Designing a nanobody against the chaperone SecB

The target was the protein-export chaperone SecB from Thermodesulfobacteriota: MTDSNDLTFLDFRLVKLDFCINEQFSNVGQATVRTEFKVRQENNGARLKVYLTIFFKDKTAPFSIHLEGVGLFELKKPLNDTEIEELTHTYCTTTIFPYMREIIADISRRAGFPPLHIPQIDFAQVFKQQATEQTHHTLH

The starting binder was a nanobody: EVKLVESGGGLVQPGGSLRLSCAASGSSFPLDEFGWYRQTPGKQRDLVADIIWGWKALYGDSVKGRFTISRDNTKNTVYLQMNSLKPEDTAVYYCYGYKEGSPAYWGQGTQVTVSS

Predicted complex (target, then binder):
């Protein structure tokens, strides 16, 4: 119903969950968390796998998370590399993110913290900013 | 090099059954994805059934409850049991396989015709 005309979402799978309590956390007030996102994809002509990595490691946070999930998508028609990249950074990450958000909330709660609910993310903006920064780093 | 060989297609009456087989040969297995697509002339190739993540069966909506996919890793073979066949199931059925890090593998296709 809200599927892209070019892709069908088939399934999500957790690939990696690394969670550690920060033993040096002593702040009884507030913790600021900077969340980072990485994406990659594999396209075999019939299927697209999109890997989304969510992580943060912040000395002021009560815990750290490194989470990787993968969404499997069926290609409805042949797509060129530009179309694949656009869908990867928009439709695909938006489709799989709720699964990963639920995992983060659940594991934080099971570790005795209030559940960490990451807000909605505009992944198109996030990855445009990251791509620009990565390009500047590689233009020495 | 991986090679997929289908068998079991043919002509059957509506309400009948067929069992397709696809044997994979080549380098070491098992495949990460192993299953079936079908195509009628002038239309896009449709997912029929697939085993993903090495274990989980998926089915296209039009075949759920009628078709069953299974695999035998010792024979590197995937099977499609097709029951309660309808004229709309008439198509060329393609075996599909995938091992991470490689291109998708396709069989040459086997015709299934459901007609009275």
């Amino acid at each position: 119903m809200t599927d892209s005309n070019d892709l069908t979402f088939l399934d999500f799978r957790l690939v990696k969950l690394d969670f550690c309590i920060n033993e040096q956390f002593s702040n009884v007030g507030q913790a600021t968390v900077r969340t980072e996102f990485k994406v990659r994809q594999e396209n075999n002509g019939a299927r697209l796998k999109v890997y989304l990595t969510i992580f943060f490691k912040d000395k002021t946070a009560p815990f750290s998370i490194h989470l990787e999930g993968v969404g499997l998508f069926e290609l409805k028609k042949p797509l060129n590399d530009t179309e694949i990249e656009e869908l990867t950074h928009t439709y695909c990450t938006t489709t799989i993110f709720p699964y990963m958000r639920e995992i983060i909330a659940d594991i934080s709660r099971r570790a005795g913290f209030p559940p960490l609910h990451i807000p909605q993310i505009d992944f198109a903006q996030v990855f445009k900013q990251q791509a620009t920064e990565q390009t500047h780093h590689t233009l020495h | 090099e991986v090679k997929l060989v289908e068998s079991g297609g043919g002509l059957v009456q509506p309400g009948g059954s067929l069992r397709l087989s696809c044997a994979a040969s080549g380098s070491s297995f098992p495949l990460d994805e192993f299953g079936w697509y079908r195509q009628t002339p002038g239309k896009q190739r449709d997912l029929v059934a697939d085993i993903i993540w090495g274990w989980k069966a998926l089915y296209g909506d039009s075949v759920k409850g009628r078709f069953t996919i299974s695999r035998d890793n010792t024979k590197n073979t995937v099977y499609l049991q097709m029951n309660s066949l309808k004229p709309e199931d008439t198509a060329v059925y393609y075996c599909y396989g995938y091992k991470e890090g490689s291109p998708a593998y396709w069989g040459q296709g086997t015709q299934v015709t459901v007609s009275s």

The site lay mostly on SecB strands, where hydrophobic Leu10, Val70 and Leu72 sat among charged Asp11, Arg13, Glu42, Arg47, Lys49 and Glu74, beside a loop carrying Asn44 and Ala46. The nanobody met it with its three binding loops, CDR1 to CDR3, and some framework residues. Numbering is sequential along each chain and follows no antibody scheme, and every substitution was in the binder. All structures and binding effects described here were computed, and none was measured.

1. Isoleucine 52 to threonine, tyrosine 96 to serine and glutamate 100 to aspartate together scored far below the starting design. In CDR2, Ile52 had rested against target Asp11 and Leu72, while Tyr96 in CDR3 had hydrogen-bonded to target Asn44 and lain against Arg47. Smaller side chains may have left these surfaces uncovered, but the mutant could not be placed reliably, so its contacts were unknown.

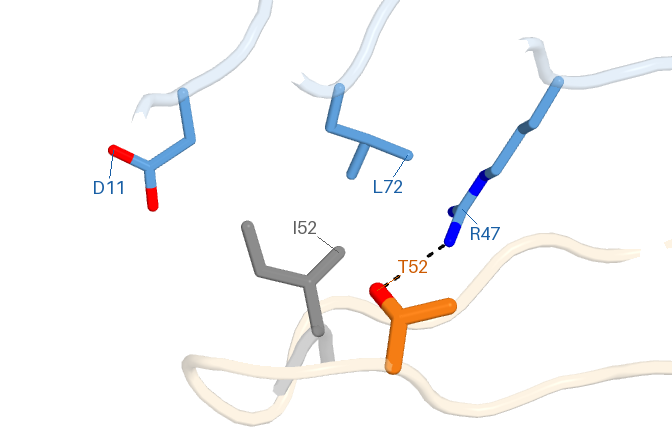
Isoleucine 52 to threonine near target Asp11, Arg47 and Leu72, with the old side chain gray, the new one orange and target residues blue. In every panel, a dashed line is a polar contact in that particular model; the description keeps to bonds found in a majority of the models.

2. Predicted affinity was much lower with isoleucine 52 to arginine, leucine 58 to lysine and tyrosine 96 to histidine. Binder Ile52 and Leu58 had covered target Leu72 and Leu10, respectively. Charged replacements plausibly suited those leucines poorly, although no dependable structure emerged to separate this from the change at position 96.

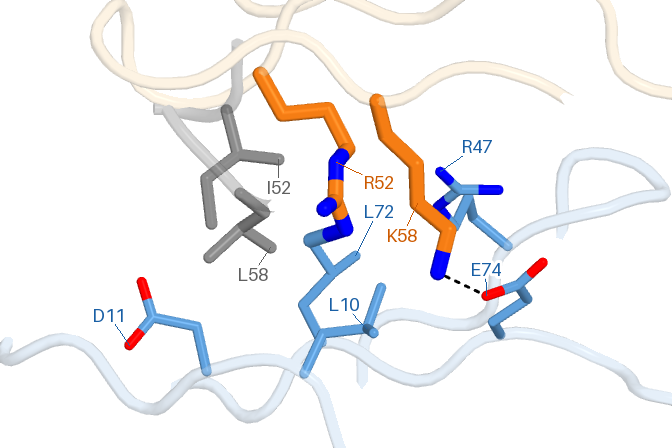
Isoleucine 52 to arginine and leucine 58 to lysine, near target Leu10, Asp11 and Leu72.

3. Changing glutamate 33 to methionine, tryptophan 53 to phenylalanine and tyrosine 98 to valine was expected to hurt greatly. Glu33 in CDR1 had formed a salt bridge with target Arg47, which neutral methionine could not do. Binder Trp53 had donated a hydrogen bond to target Asp11, and phenylalanine lacked a donor. These were possible costs only, because the mutant's position was uncertain.

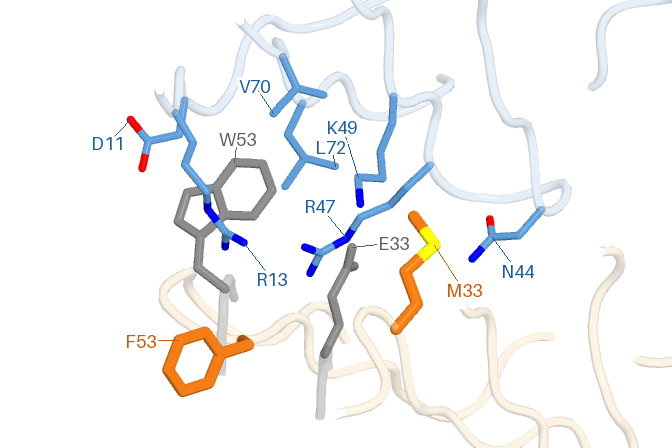
Tryptophan 53 to phenylalanine and glutamate 33 to methionine, near target Asp11, Arg13, Arg47 and Leu72.

4. A mutant combining proline 30 to serine, phenylalanine 34 to methionine, tryptophan 55 to phenylalanine and leucine 58 to tyrosine was much less likely to bind, by the model. Of the original residues, only Leu58 had made steady contact, with target Leu10. The others may have supported the shapes of CDR1 and CDR2, but without a trustworthy complex the contacts did not explain the loss.

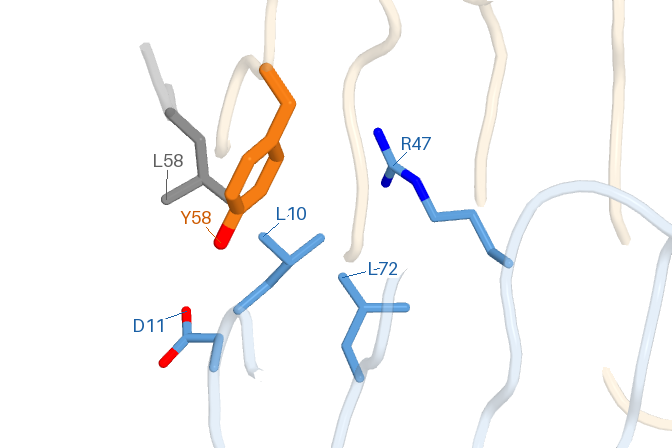
Leucine 58 to tyrosine, near target Leu10, Asp11, Arg47 and Leu72.

5. Aspartate 50 to asparagine, tyrosine 96 to glutamine, tyrosine 98 to histidine and alanine 104 to threonine were expected to reduce affinity sharply. Asp50 in CDR2 had paired with target Arg47, and the other three, all in CDR3, had touched target Asn44. The model found no convincing arrangement, perhaps because a charge pair and the fit around the target loop were disturbed together.

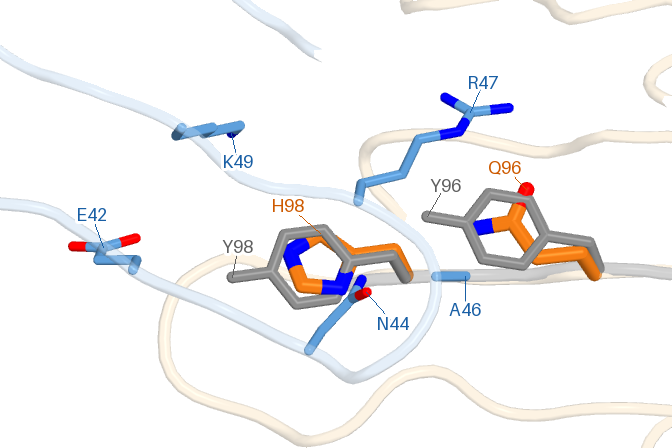
Tyrosine 98 to histidine and tyrosine 96 to glutamine, overlaid on the earlier pose near target Glu42, Asn44 and Arg47.

6. With glutamate 33 to glycine, lysine 56 to asparagine, leucine 58 to arginine and glutamate 100 to methionine, the design scored far below the running best. Methionine removed a negative charge that had sat close to target Glu42. However, the binder also lost the charges that had paired Glu33 with target Arg47 and Lys56 with target Asp11. Any relief was presumably outweighed, though the new contacts could not be established.

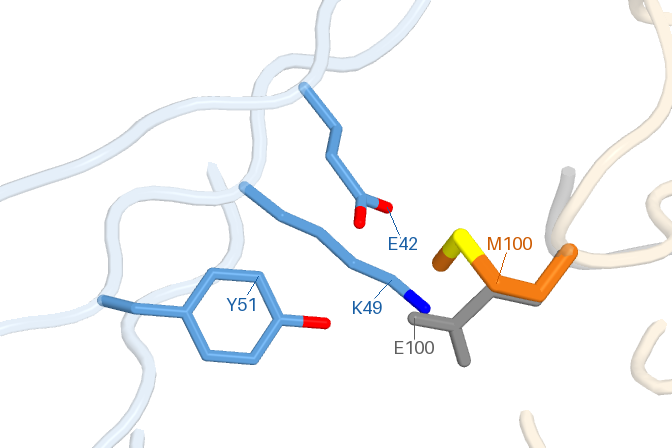
Glutamate 100 to methionine, overlaid on the earlier pose near target Glu42, Lys49 and Tyr51.

7. Glutamate 33 to tyrosine, tyrosine 98 to glutamine and glutamate 100 to histidine gave much lower predicted affinity. Again, removing the acid near target Glu42 came with losing an acidic partner for target Arg47, which may have mattered more. The binding geometry was unresolved, and the starting design remained the running best.

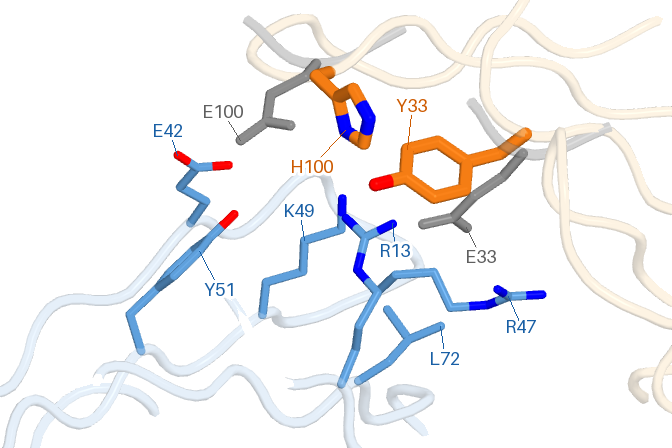
Glutamate 33 to tyrosine and glutamate 100 to histidine, overlaid on the earlier pose near target Glu42, Arg47 and Lys49.

8. Aspartate 50 to glutamate, leucine 58 to phenylalanine, tyrosine 98 to lysine and glutamate 100 to aspartate were expected to enhance affinity, and this mutant became the running best. The binder shifted on SecB. Its longer Glu50 kept the salt bridge to target Arg47 and added a hydrogen bond to Asn44. Where leucine had touched only target Leu10, the broader Phe58 also reached Ala46, Arg47, Leu72 and Glu74. In CDR3, Lys98 exchanged packing against target Asn44 for a salt bridge with Glu42, while Asp100 paired with target Lys49 in place of the earlier like-charge encounter. Elsewhere, binder Asp32 gained a bridge to target Arg13, but binder Tyr37 lost its hydrogen bond to target Arg47, and binder Glu33 came near the negative target Glu42. Better charge matching and wider packing probably outweighed these costs, though no single substitution could be credited.

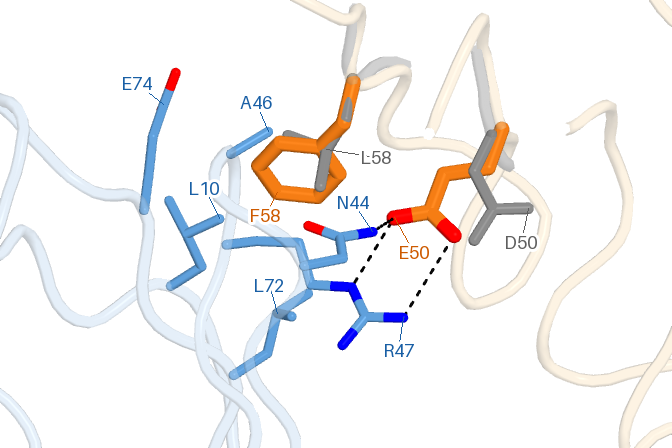
Leucine 58 to phenylalanine and aspartate 50 to glutamate near target Leu10, Asn44, Arg47 and Leu72, with the old binder overlaid on the new pose.

9. Serine 28 to isoleucine, tryptophan 53 to tyrosine and lysine 56 to tyrosine scored above the running best, and all three were carried forward. In the shifted binder, Lys56 had touched target Leu10 and formed a salt bridge with Glu74. Tyr56 instead lay against target Leu10, Asp11 and Leu72, hydrogen-bonding to Asp11 and the backbone of Leu10. A ring with a polar tip seemed well suited to this partly greasy, partly polar patch. Binder Tyr53 retained contact with target Asp11, Arg13 and Leu72 but not Val70, and binder Asp32 lost its bridge to target Arg13. Position 28 in CDR1 made no steady contact before or after. The contacts pointed toward Tyr56, but its effect was not isolated.

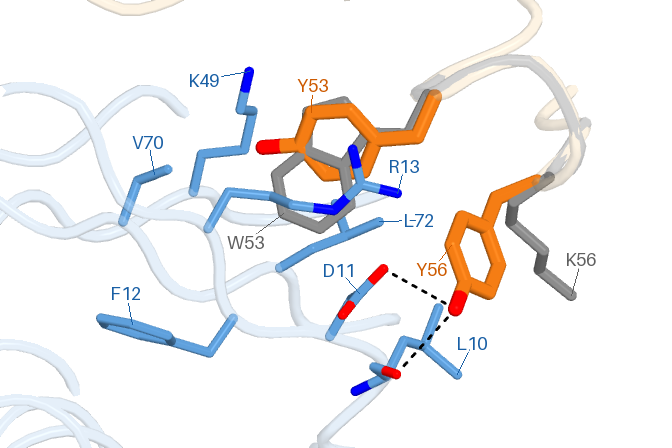
Tryptophan 53 to tyrosine and lysine 56 to tyrosine, near target Leu10, Asp11, Arg13 and Leu72.

10. Predicted affinity was far lower after glutamate 50 to aspartate, tyrosine 53 to tryptophan, tyrosine 56 to lysine and aspartate 100 to glutamate. Both exchanged acids kept their partners, and binder Trp53 added target Phe12 and Val70 to its contacts. Binder Lys56, however, traded the tyrosine's packing and hydrogen bonds for a salt bridge with target Glu74, and binder Lys98 came near the positive target Lys49. Extra contact at position 53 apparently could not compensate.

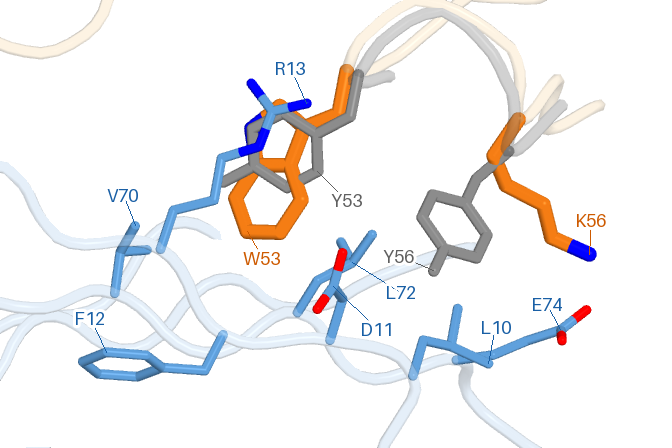
Tyrosine 53 to tryptophan and tyrosine 56 to lysine, near target Leu10, Asp11, Arg13 and Glu74.

11. Isoleucine 52 to valine, tyrosine 53 to tryptophan, tyrosine 56 to lysine and phenylalanine 58 to tyrosine were expected to hurt badly. The shorter Val52 kept target Leu72 but lost Arg47, and binder Tyr58 no longer touched target Leu10 or Leu72. Binder Trp53 again spread more widely, while Lys56 only paired with target Glu74. Thinner coverage of the two target leucines was a plausible cause.

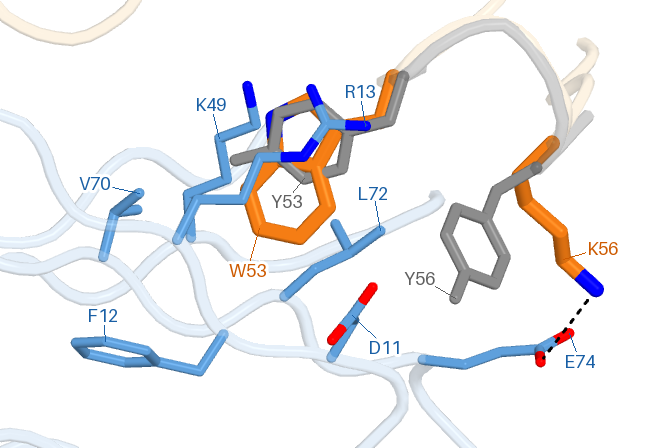
Tyrosine 53 to tryptophan and tyrosine 56 to lysine, near target Asp11, Phe12, Leu72 and Glu74.

12. The mutant with glutamate 50 to aspartate, tyrosine 53 to tryptophan, phenylalanine 58 to tyrosine and aspartate 100 to glutamate scored far below the running best. The original acids had paired with target Arg47 and Lys49, and both rings had touched target Leu72. Every substitution preserved chemical class and binder Tyr56 remained, yet no reliable complex resulted. This suggested that exact size and shape mattered too.

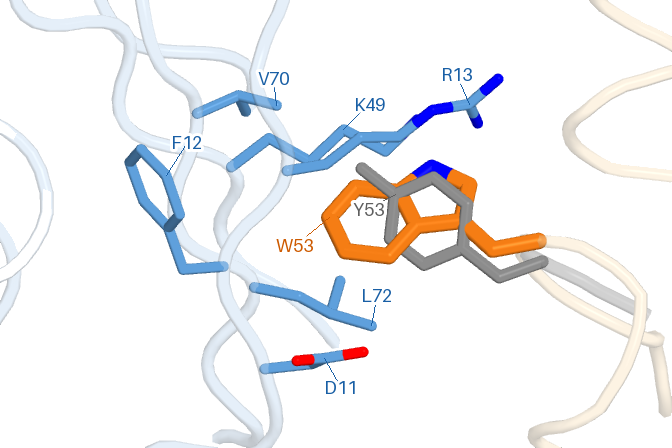
Tyrosine 53 to tryptophan, near target Asp11, Arg13, Val70 and Leu72.

13. Tyrosine 56 to lysine, phenylalanine 58 to tyrosine and lysine 98 to tyrosine made binding much less likely, by the model. The binder lost the ring that had hydrogen-bonded to target Leu10 and Asp11, along with the positive charge that had met target Glu42. Its placement was uncertain, possibly because both CDR2 and CDR3 had given up anchors.

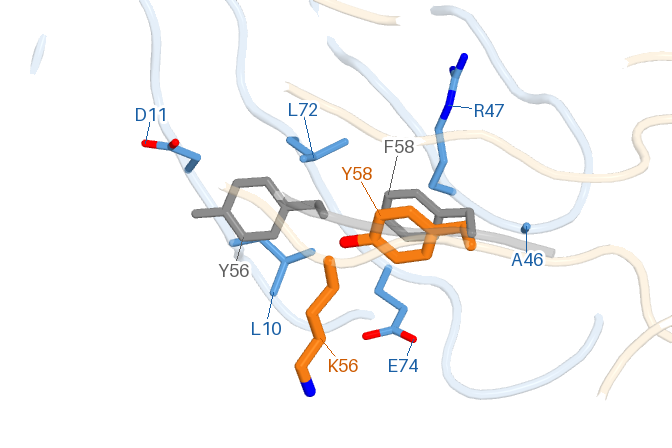
Phenylalanine 58 to tyrosine and tyrosine 56 to lysine, overlaid on the earlier pose near target Leu10, Asp11 and Leu72.

14. Together, tyrosine 53 to methionine, tyrosine 56 to asparagine, phenylalanine 58 to valine and tyrosine 59 to histidine were expected to reduce affinity greatly. Binder Met53 made only a backbone hydrogen bond with target Arg13, Asn56 had no lasting contact, and Val58 reached only target Ala46. Position 59 grazed that alanine both before and after. Although binder Trp55 picked up target Leu10, the broad aromatic cover from CDR2 was gone, which probably accounted for much of the drop.

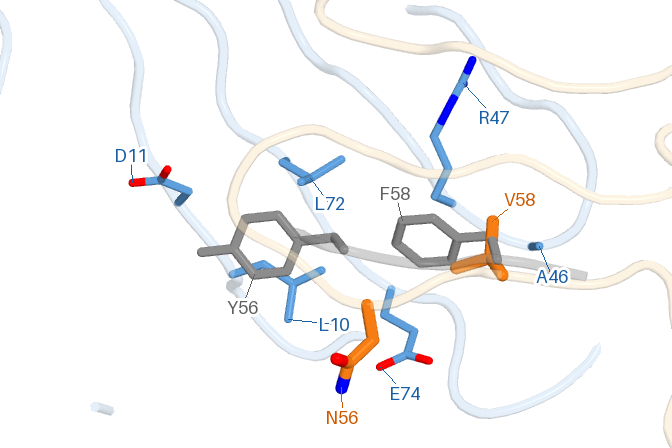
Phenylalanine 58 to valine and tyrosine 56 to asparagine, near target Leu10, Asp11, Ala46 and Leu72.

15. Phenylalanine 58 to glycine, tyrosine 96 to aspartate and aspartate 100 to glycine scored far below the running best. Binder Tyr96 had by then only brushed target Arg47. The glycines removed the ring spanning target Leu10, Arg47 and Leu72, and the acid that had bridged to target Lys49 and hydrogen-bonded to Tyr51. They may also have loosened the loops, but the model offered no firm structure to inspect.

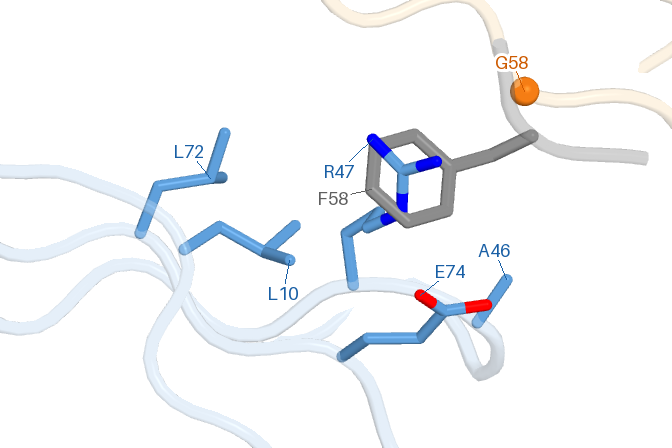
Phenylalanine 58 to glycine, near target Leu10, Ala46, Arg47, Leu72 and Glu74.

16. For glutamate 33 to tryptophan, phenylalanine 58 to leucine and tyrosine 96 to asparagine, predicted affinity was much lower. The binder shifted, and its Trp33 lay against target Glu42, Asn43, Asn44, Arg47 and Lys49, but could not replace the glutamate's salt bridges to the last two. Binder Leu58 touched only target Arg47, and Asn96 made no steady contact. New bulk on this polar patch seemed a poor exchange for the lost charge pairs and phenylalanine packing.

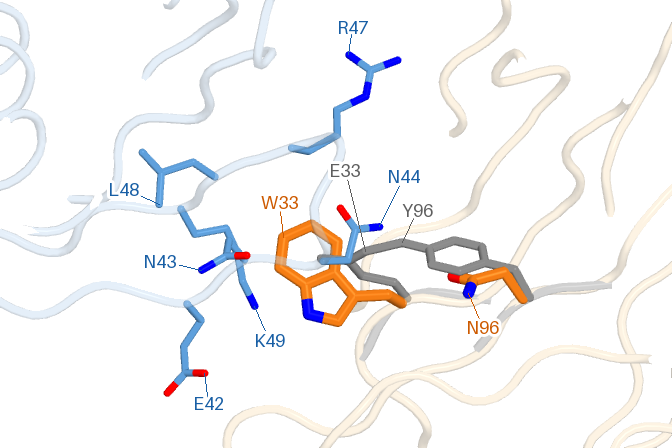
Glutamate 33 to tryptophan and tyrosine 96 to asparagine near target Glu42, Asn44, Arg47 and Lys49, with the old binder overlaid on the new pose.

17. Tyrosine 56 to leucine, phenylalanine 58 to proline, tyrosine 59 to phenylalanine and aspartate 100 to serine were expected to hurt severely. The leucine side chain could not reproduce the hydrogen bonds to target Leu10 and Asp11, and serine had no charge for target Lys49. Proline removed a well-packed aromatic ring and may have distorted CDR2. These remained inferences, as the mutant had no well-defined position on SecB.

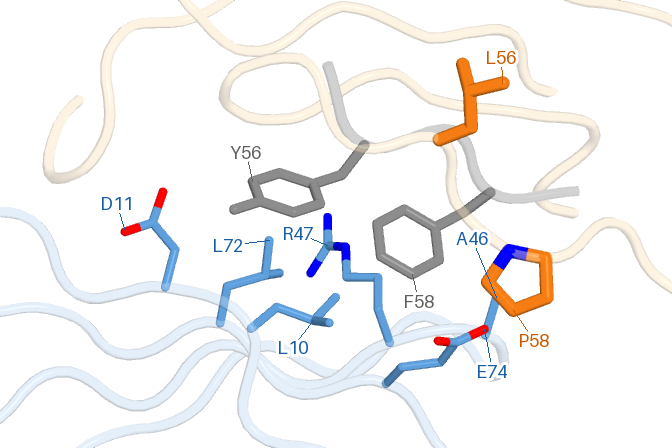
Phenylalanine 58 to proline and tyrosine 56 to leucine, overlaid on the earlier pose near target Leu10, Asp11, Arg47 and Leu72.

The best design overall was mutant 9, which scored far above the start and had a confidently predicted interface. It carried Glu50, Phe58, Lys98 and Asp100 from mutant 8, plus Ile28, Tyr53 and Tyr56.

Its sequence was: EVKLVESGGGLVQPGGSLRLSCAASGSIFPLDEFGWYRQTPGKQRDLVAEIIYGWYAFYGDSVKGRFTISRDNTKNTVYLQMNSLKPEDTAVYYCYGKKDGSPAYWGQGTQVTVSS

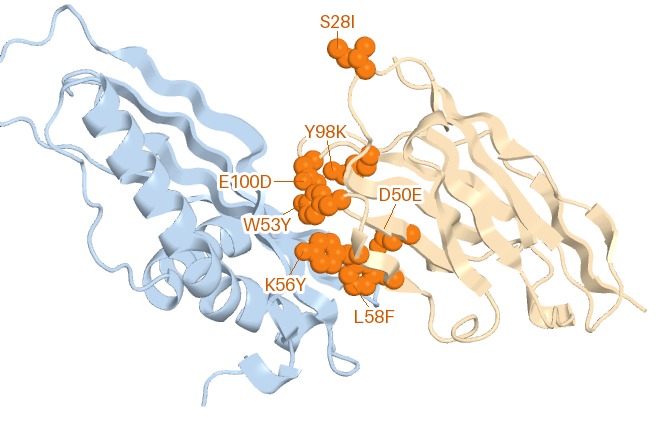
The whole final complex, with the target pale blue, the binder pale orange and the side chains that differ from the start as orange spheres.

The predictions favored a binder whose CDR2 covered target Leu10 and Leu72 with hydrophobic and aromatic side chains. That meant isoleucine at 52, tyrosine at 53, phenylalanine at 58 and a tyrosine at 56 able to hydrogen-bond to target Asp11 and the Leu10 backbone. Around this core they favored matched charges: binder Glu33 and Glu50 facing target Arg47, binder Glu33 and Asp100 facing target Lys49, and binder Lys98 facing target Glu42. Binder Tyr37 and Glu50 supplied hydrogen bonds to target Asn44.

The predictions disfavored mutants that replaced the CDR2 rings with small or charged residues, removed the paired charges, or enlarged one contact while sacrificing others. Even conservative substitutions scored poorly in some combinations. Because every mutant carried several substitutions, these preferences were better supported as a set than position by position.